# Side-chain swaps in a nanobody against a putative phage metallopeptidase

The target was a putative phage metallopeptidase domain-containing protein from Thermoprotei.

Target sequence: MPIYSEDHEAREMAIDIIRTLNDYFSHIDIDRVFFVRTRKSRSRAIARIHSLSTIWRYVLNEKPMYIIEVIDENFSSLDHEDKIKVLIHELLHIPKKFSGGLRPHGRYVNRYIVEKLYRIYSERRL

Starting nanobody sequence: QWQLVESGGGLVQAGGSLRLSCTASGFTISTYNFAWYRQTAGNEREWVAFISFLGVPLYAKSVKGRFTISRDNAKNTVYLQMNSLKPEDTAVYYCATIEEYRGSYSGRFYWGQGTPVTVSS

Predicted complex (target, then binder):
Amino acid sequence: MPIYSEDHEAREMAIDIIRTLNDYFSHIDIDRVFFVRTRKSRSRAIARIHSLSTIWRYVLNEKPMYIIEVIDENFSSLDHEDKIKVLIHELLHIPKKFSGGLRPHGRYVNRYIVEKLYRIYSERRL
Amino acid sequence: QWQLVESGGGLVQAGGSLRLSCTASGFTISTYNFAWYRQTAGNEREWVAFISFLGVPLYAKSVKGRFTISRDNAKNTVYLQMNSLKPEDTAVYYCATIEEYRGSYSGRFYWGQGTPVTVSS
Repeated sequence: MPIYSEDHEAREMAIDIIRTLNDYFSHIDIDRVFFVRTRKSRSRAIARIHSLSTIWRYVLNEKPMYIIEVIDENFSSLDHEDKIKVLIHELLHIPKKFSGGLRPHGRYVNRYIVEKLYRIYSERRL
Repeated sequence: QWQLVESGGGLVQAGGSLRLSCTASGFTISTYNFAWYRQTAGNEREWVAFISFLGVPLYAKSVKGRFTISRDNAKNTVYLQMNSLKPEDTAVYYCATIEEYRGSYSGRFYWGQGTPVTVSS
């Protein structure tokens, strides 16, 4: 059975990414994005993003929120570069309107955009 | 058949504590979000607390800092720990979940029968 805990490492990395790539991620309200580390998972995913579904947002009358879930067994073995790319990928799913929806894979969420943003991130850190 | 049964309500003096339980049968809670609501006579149900299937909680402003929602997937149970209770917390408390259908926009609500809580001054 999976074990969930607050992911301080992923949160700090995401804050750094958002700051460094402010022109791409300024729409993200970090106080409405939560980070969870999952252990003892059988998932092959490295990370996932969750949002409140439309029906839950309606019944709670609540502002949008997102949960970035990091699968420890698949994330911890990555080098720093790949960890950054994984988190960039998850942040790209958050739409510019911060609407509570998720951008699908495609035009705005894909490997080429992740690689591009990582290069910019890396250059700005020099 | 999905059922939710609340328990743990009762009469308590102001400043006291109660722990409510919501036990599910007919399904396992591990992939479902839950919420607690409360209702006084003649009023609509008021949202109190929410917990995601990943254990991330949210609270209504009126209870934040006093109430704690938690889940125990092994016991198929969601809890509401209520501390520093006030007379205005007097209500029937309900737990709820939604069986969401694939396709994102629809689902079926499940409510328990409710457990009454009375906070005397």

All structures and binding effects here came from model predictions, so experiments might tell a different story.

## CDR3 beside the target's Trp56

The first design swapped the nanobody's glutamate 100 to leucine in CDR3 (numbering is sequential along each chain), and it was predicted to be very harmful. Glu100 had hydrogen-bonded to the target's Ser53 and Trp56 while resting against Ile55. With leucine, the model could not place the nanobody reliably. A leucine side chain makes no hydrogen bonds, which probably cost the loop an anchor. The starting nanobody remained the parent sequence, the best so far and the base for the next swap.

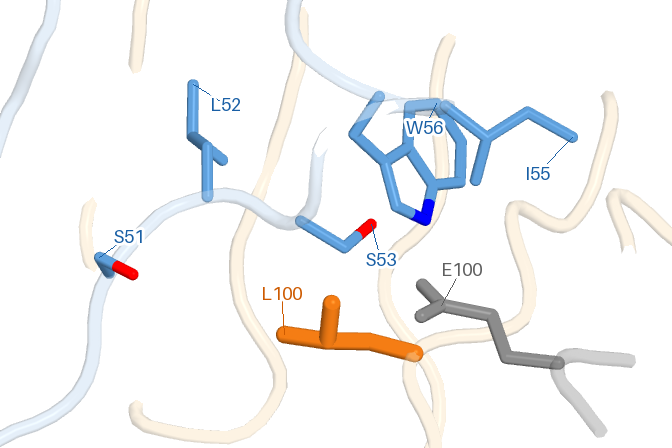
Glutamate 100 to leucine, overlaid on the parent's pose near target Ser53, Ile55 and Trp56, with the old side chain gray, the new one orange and target residues blue. In every panel, a dashed line is a polar contact in that particular model; only those that persist from model to model count as bonds in the text.

## CDR2 and the target's strands

Swapping leucine 58 to lysine in CDR2 gave a design far inferior by the score. Leu58 had lain against the target's Met65, whereas the lysine version had no dependable binding position. A charge may have been hard to accommodate beside that nonpolar side chain, and leucine stayed.

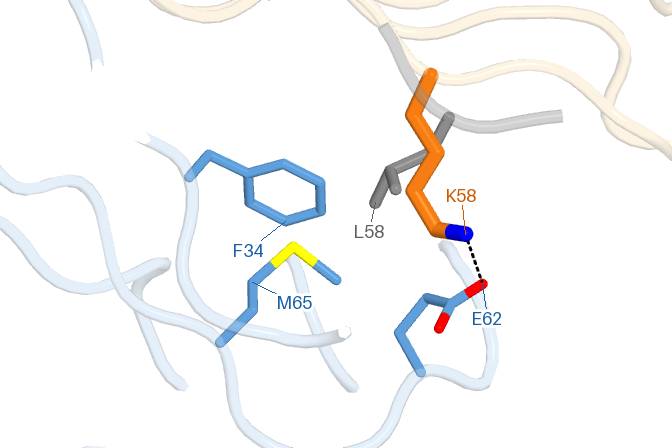
Leucine 58 to lysine, with target Phe34, Glu62 and Met65.

Glycine 55 to asparagine, also in CDR2, was predicted to be helpful. The glycine had made no consistent contact, and the asparagine only grazed the target's Tyr4. So light a touch did not clearly explain the gain. Asn55 joined the parent sequence.

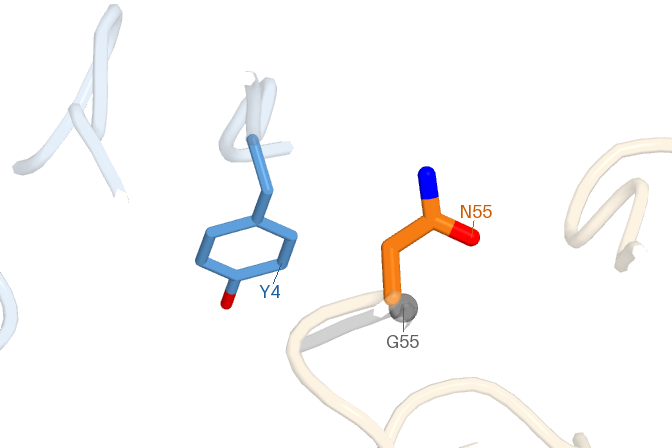
Glycine 55 to asparagine, beside target Tyr4.

Next door, leucine 54 to tyrosine was inferior by the score. Leu54 had nestled against the target's Tyr4, His50 and Ile67. Tyrosine kept those partners, reached Glu69 and added a hydrogen bond to His50. Extra contacts need not mean a better fit: the rigid ring may have suited this surface less well than the compact leucine, which was retained.

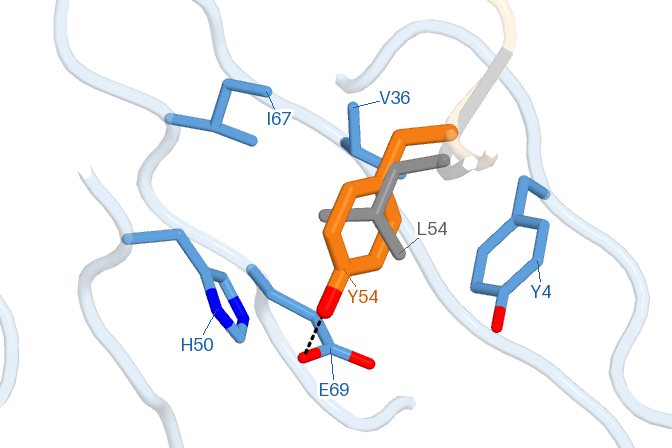
Leucine 54 to tyrosine, among target Tyr4, His50, Ile67 and Glu69.

## CDR3 and CDR1 along the target's helix

In CDR3, serine 104 to glycine was superior by the score and entered the parent sequence. Serine had no lasting contact with the target, but the glycine's backbone hydrogen-bonded to the backbone of target Thr54 and Ile55. Glycine can adopt backbone angles that strain other residues, which plausibly let the loop settle against the helix.

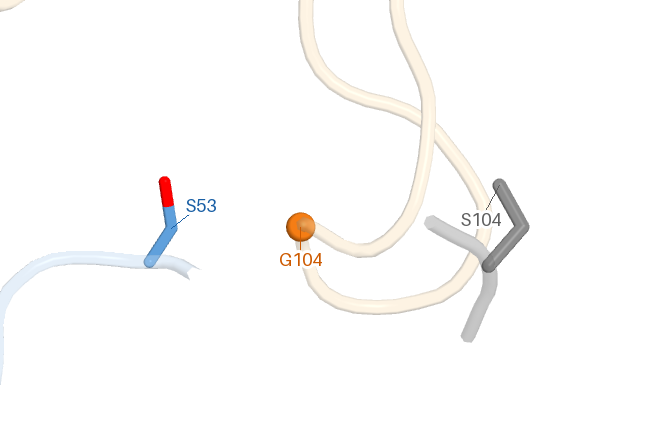
Serine 104 to glycine near target Ser53, with the earlier nanobody overlaid on the new pose.

Isoleucine 98 to asparagine, in the same loop, was predicted to be severely harmful and was dropped. Ile98 had pressed against the target's Ile55 and Trp56, while asparagine reached only Trp56. The nanobody's Phe109 picked up contact with Trp56, but Glu100 lost its packing against Ile55 and Gly104 lost its backbone bonds. The hydrophobic isoleucine seemed to support the arrangement of the whole loop.

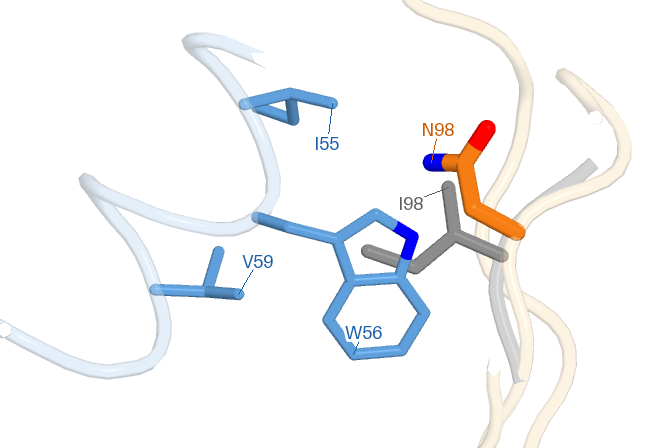
Isoleucine 98 to asparagine, with target Ile55, Trp56 and Val59.

A CDR1 design, asparagine 33 to serine, came out far inferior by the score. Asn33 had sat against the target's Trp56, and with serine no convincing complex emerged. Serine is also polar but shorter, so asparagine's particular size and shape may have mattered. The parent sequence kept Asn33.

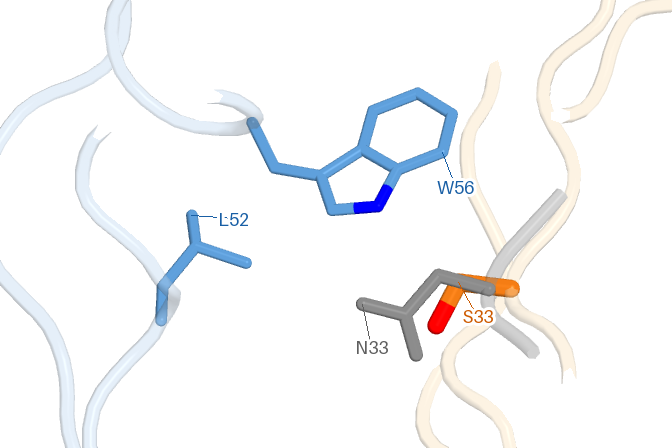
Asparagine 33 to serine, near target Leu52 and Trp56.

Back in CDR3, glycine 107 to tyrosine was predicted to be harmless, with no real gain. The ring turned a glancing contact with target Ile55 into proper packing. However, the nanobody lost the Gly104 backbone bonds and the hydrogen bond from Glu100 to target Trp56. These changes may have cancelled out, and glycine stayed.

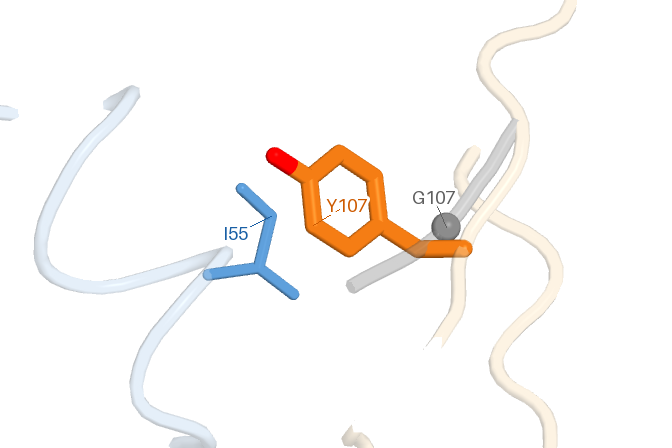
Glycine 107 to tyrosine, beside target Ile55.

## CDR2 and CDR3 across the strands and helix

One design paired serine 52 to leucine in CDR2 with glutamate 99 to lysine in CDR3, and it was superior by the score. The nanobody's new Leu52 packed against target Ile67, which serine had only brushed. Position 99 had no regular partner on the target before or after.

Elsewhere, the nanobody's Trp47 and Asn55 gained hydrogen bonds to the backbone of target Leu60 and Tyr4, respectively. Its Leu58 left target Phe34 and took over from Trp47 against target Glu62, while its Val56 lost contact with Ile67. Better hydrophobic cover for Ile67 was a plausible contributor, but neither swap was tested alone, so neither could take the credit. Both passed into the parent sequence.

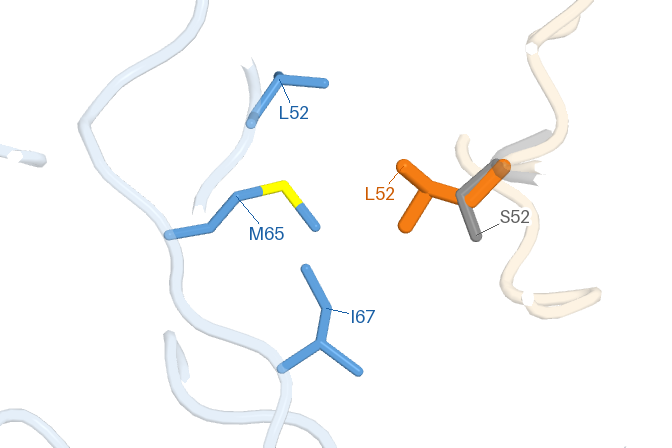
Serine 52 to leucine in the nanobody, with the target's Leu52, Met65 and Ile67.

Tyrosine 105 to arginine in CDR3 was about level with the parent sequence by the score. Tyr105 had leaned on target Thr54, whereas arginine only skimmed Thr54 and Ile55. The aromatic ring appeared dispensable, but with nothing gained, the swap was not adopted.

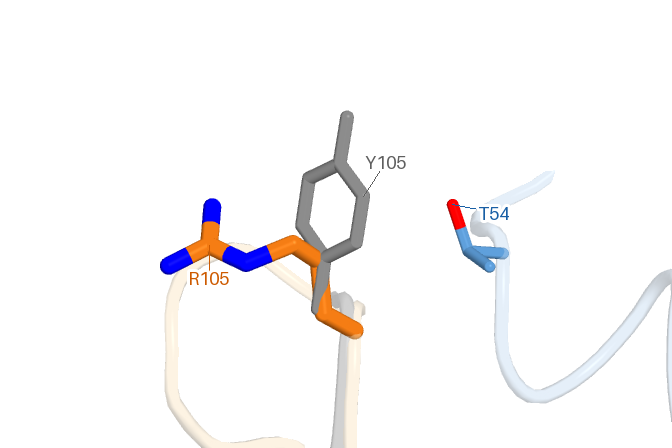
Tyrosine 105 to arginine, next to target Thr54.

Two residues along, glycine 107 to aspartate was predicted to be very harmful and was discarded. Like glycine, aspartate made only faint contact with target Ile55. Yet the nanobody lost the hydrogen bonds from Gly104 to target Thr54 and from Asn55 to target Tyr4, and its Leu54 parted from target Glu69. Since the larger tyrosine had been tolerated here, charge near a nonpolar side chain was a likelier problem than bulk.

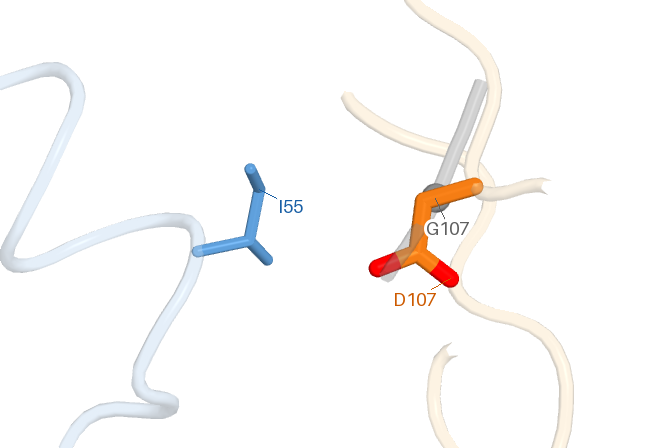
Glycine 107 to aspartate, beside target Ile55.

In CDR2, valine 56 to isoleucine was predicted to be harmless but no improvement. Valine had contacted target Phe34, and the longer isoleucine also reached Val36 and Ile67, while the nanobody's Asn55 settled against target Tyr4. Either branched hydrophobic residue seemed adequate, and the parent sequence kept valine.

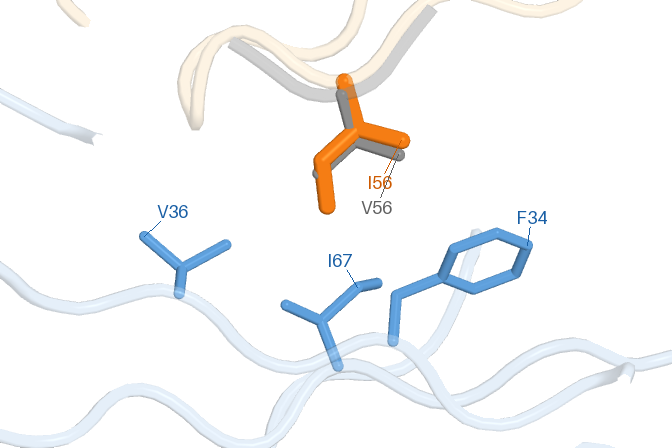
Valine 56 to isoleucine, with target Phe34, Val36 and Ile67.

## Around the target's Leu52 and Trp56

Combining asparagine 33 to arginine in CDR1 with isoleucine 98 to leucine in CDR3 produced a design far inferior by the score. Both original residues had touched target Trp56, with Ile98 also meeting Ile55, and the model found no trustworthy placement once they were replaced. The long, charged arginine, leucine's different branching, or both could have been responsible. Neither swap was kept.

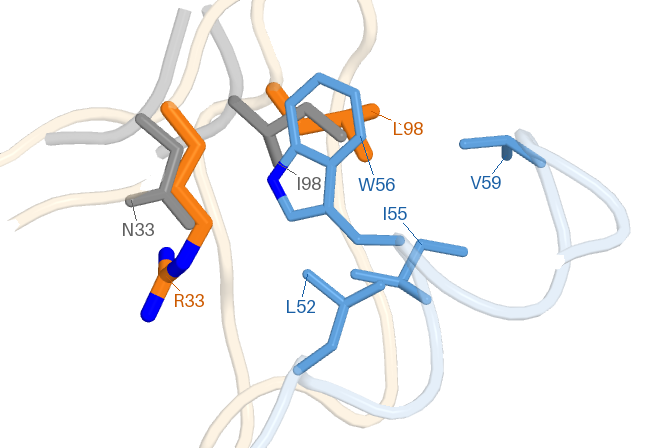
Asparagine 33 to arginine and isoleucine 98 to leucine, with target Leu52, Ile55, Trp56 and Val59.

The single swap of asparagine 33 to tyrosine was predicted to be strongly harmful. Tyrosine held on to target Trp56 and added target Leu52, but in CDR2, Asn55 lost its bond to target Tyr4 and Leu58 came away from target Glu62. The ring may have nudged the nanobody out of position. Together with the serine result, this suggested a narrow size tolerance, and Asn33 stayed.

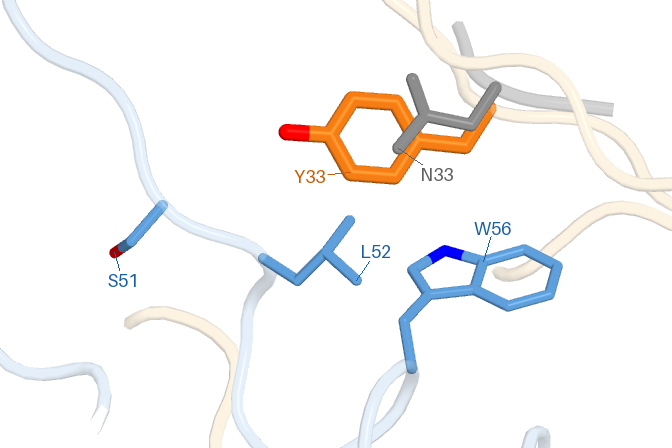
Asparagine 33 to tyrosine, near target Ser51, Leu52 and Trp56.

## CDR2 near the target's Tyr4 and His50

Phenylalanine 53 to proline in CDR2 was far inferior to the parent sequence by the score. Phe53 had only brushed target Tyr4 and His50, and proline still grazed Tyr4, but its neighbours changed partners. Leu54 traded target Ile67 for Val36, the nanobody's Val56 picked up Ile67, and Asn55 lost its bond to Tyr4. Proline restricts the backbone and probably reshaped the loop, so even a lightly engaged position could matter. The swap was dropped.

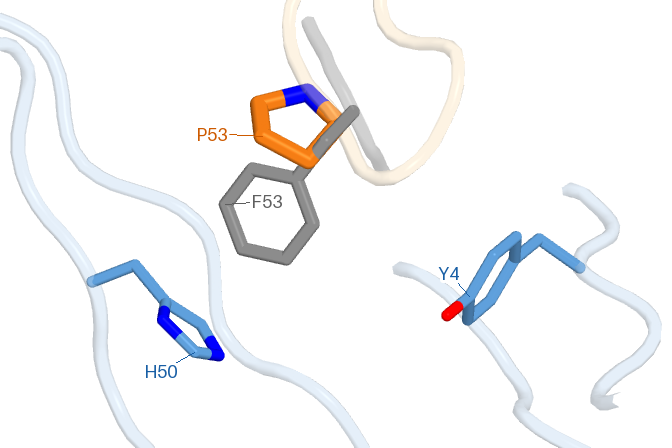
Phenylalanine 53 to proline, with target Tyr4 and His50.

## The whole interface

The best design carried serine 52 to leucine, glycine 55 to asparagine, glutamate 99 to lysine and serine 104 to glycine. It was far superior to the starting nanobody by the score, and its interface was predicted with confidence.

Final nanobody sequence: QWQLVESGGGLVQAGGSLRLSCTASGFTISTYNFAWYRQTAGNEREWVAFILFLNVPLYAKSVKGRFTISRDNAKNTVYLQMNSLKPEDTAVYYCATIKEYRGGYSGRFYWGQGTPVTVSS

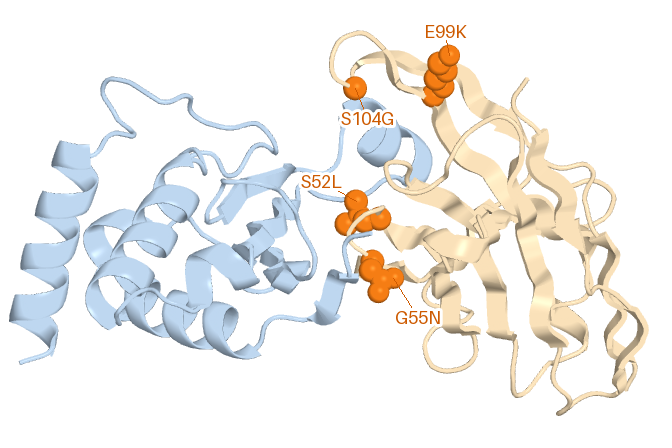
The final complex, with the target pale blue, the nanobody pale orange and side chains that differ from the start as orange spheres.

Around the target's helix, the predictions favored a close fit to Trp56, supplied by the nanobody's Asn33, Ala35, Phe50 and Ile98, with Trp47 and Phe109 against target Leu60 and Val59. Among the residues tried, they preferred a mid-sized asparagine at 33, hydrophobic isoleucine at 98, hydrogen-bonding glutamate at 100 and glycine at 104 for backbone pairing.

On the strand side, they favored aliphatic nanobody side chains: leucine at 54 and 58, and valine or isoleucine at 56. Asparagine at 55 supplied a hydrogen bond to the target's backbone, while leucine at 52 and lysine at 99 were supported only as a pair.

The predictions argued against removing the polar anchor at 100, putting a polar residue at 98, shrinking or enlarging residue 33, and introducing proline at 53, tyrosine at 54, lysine at 58 or aspartate at 107.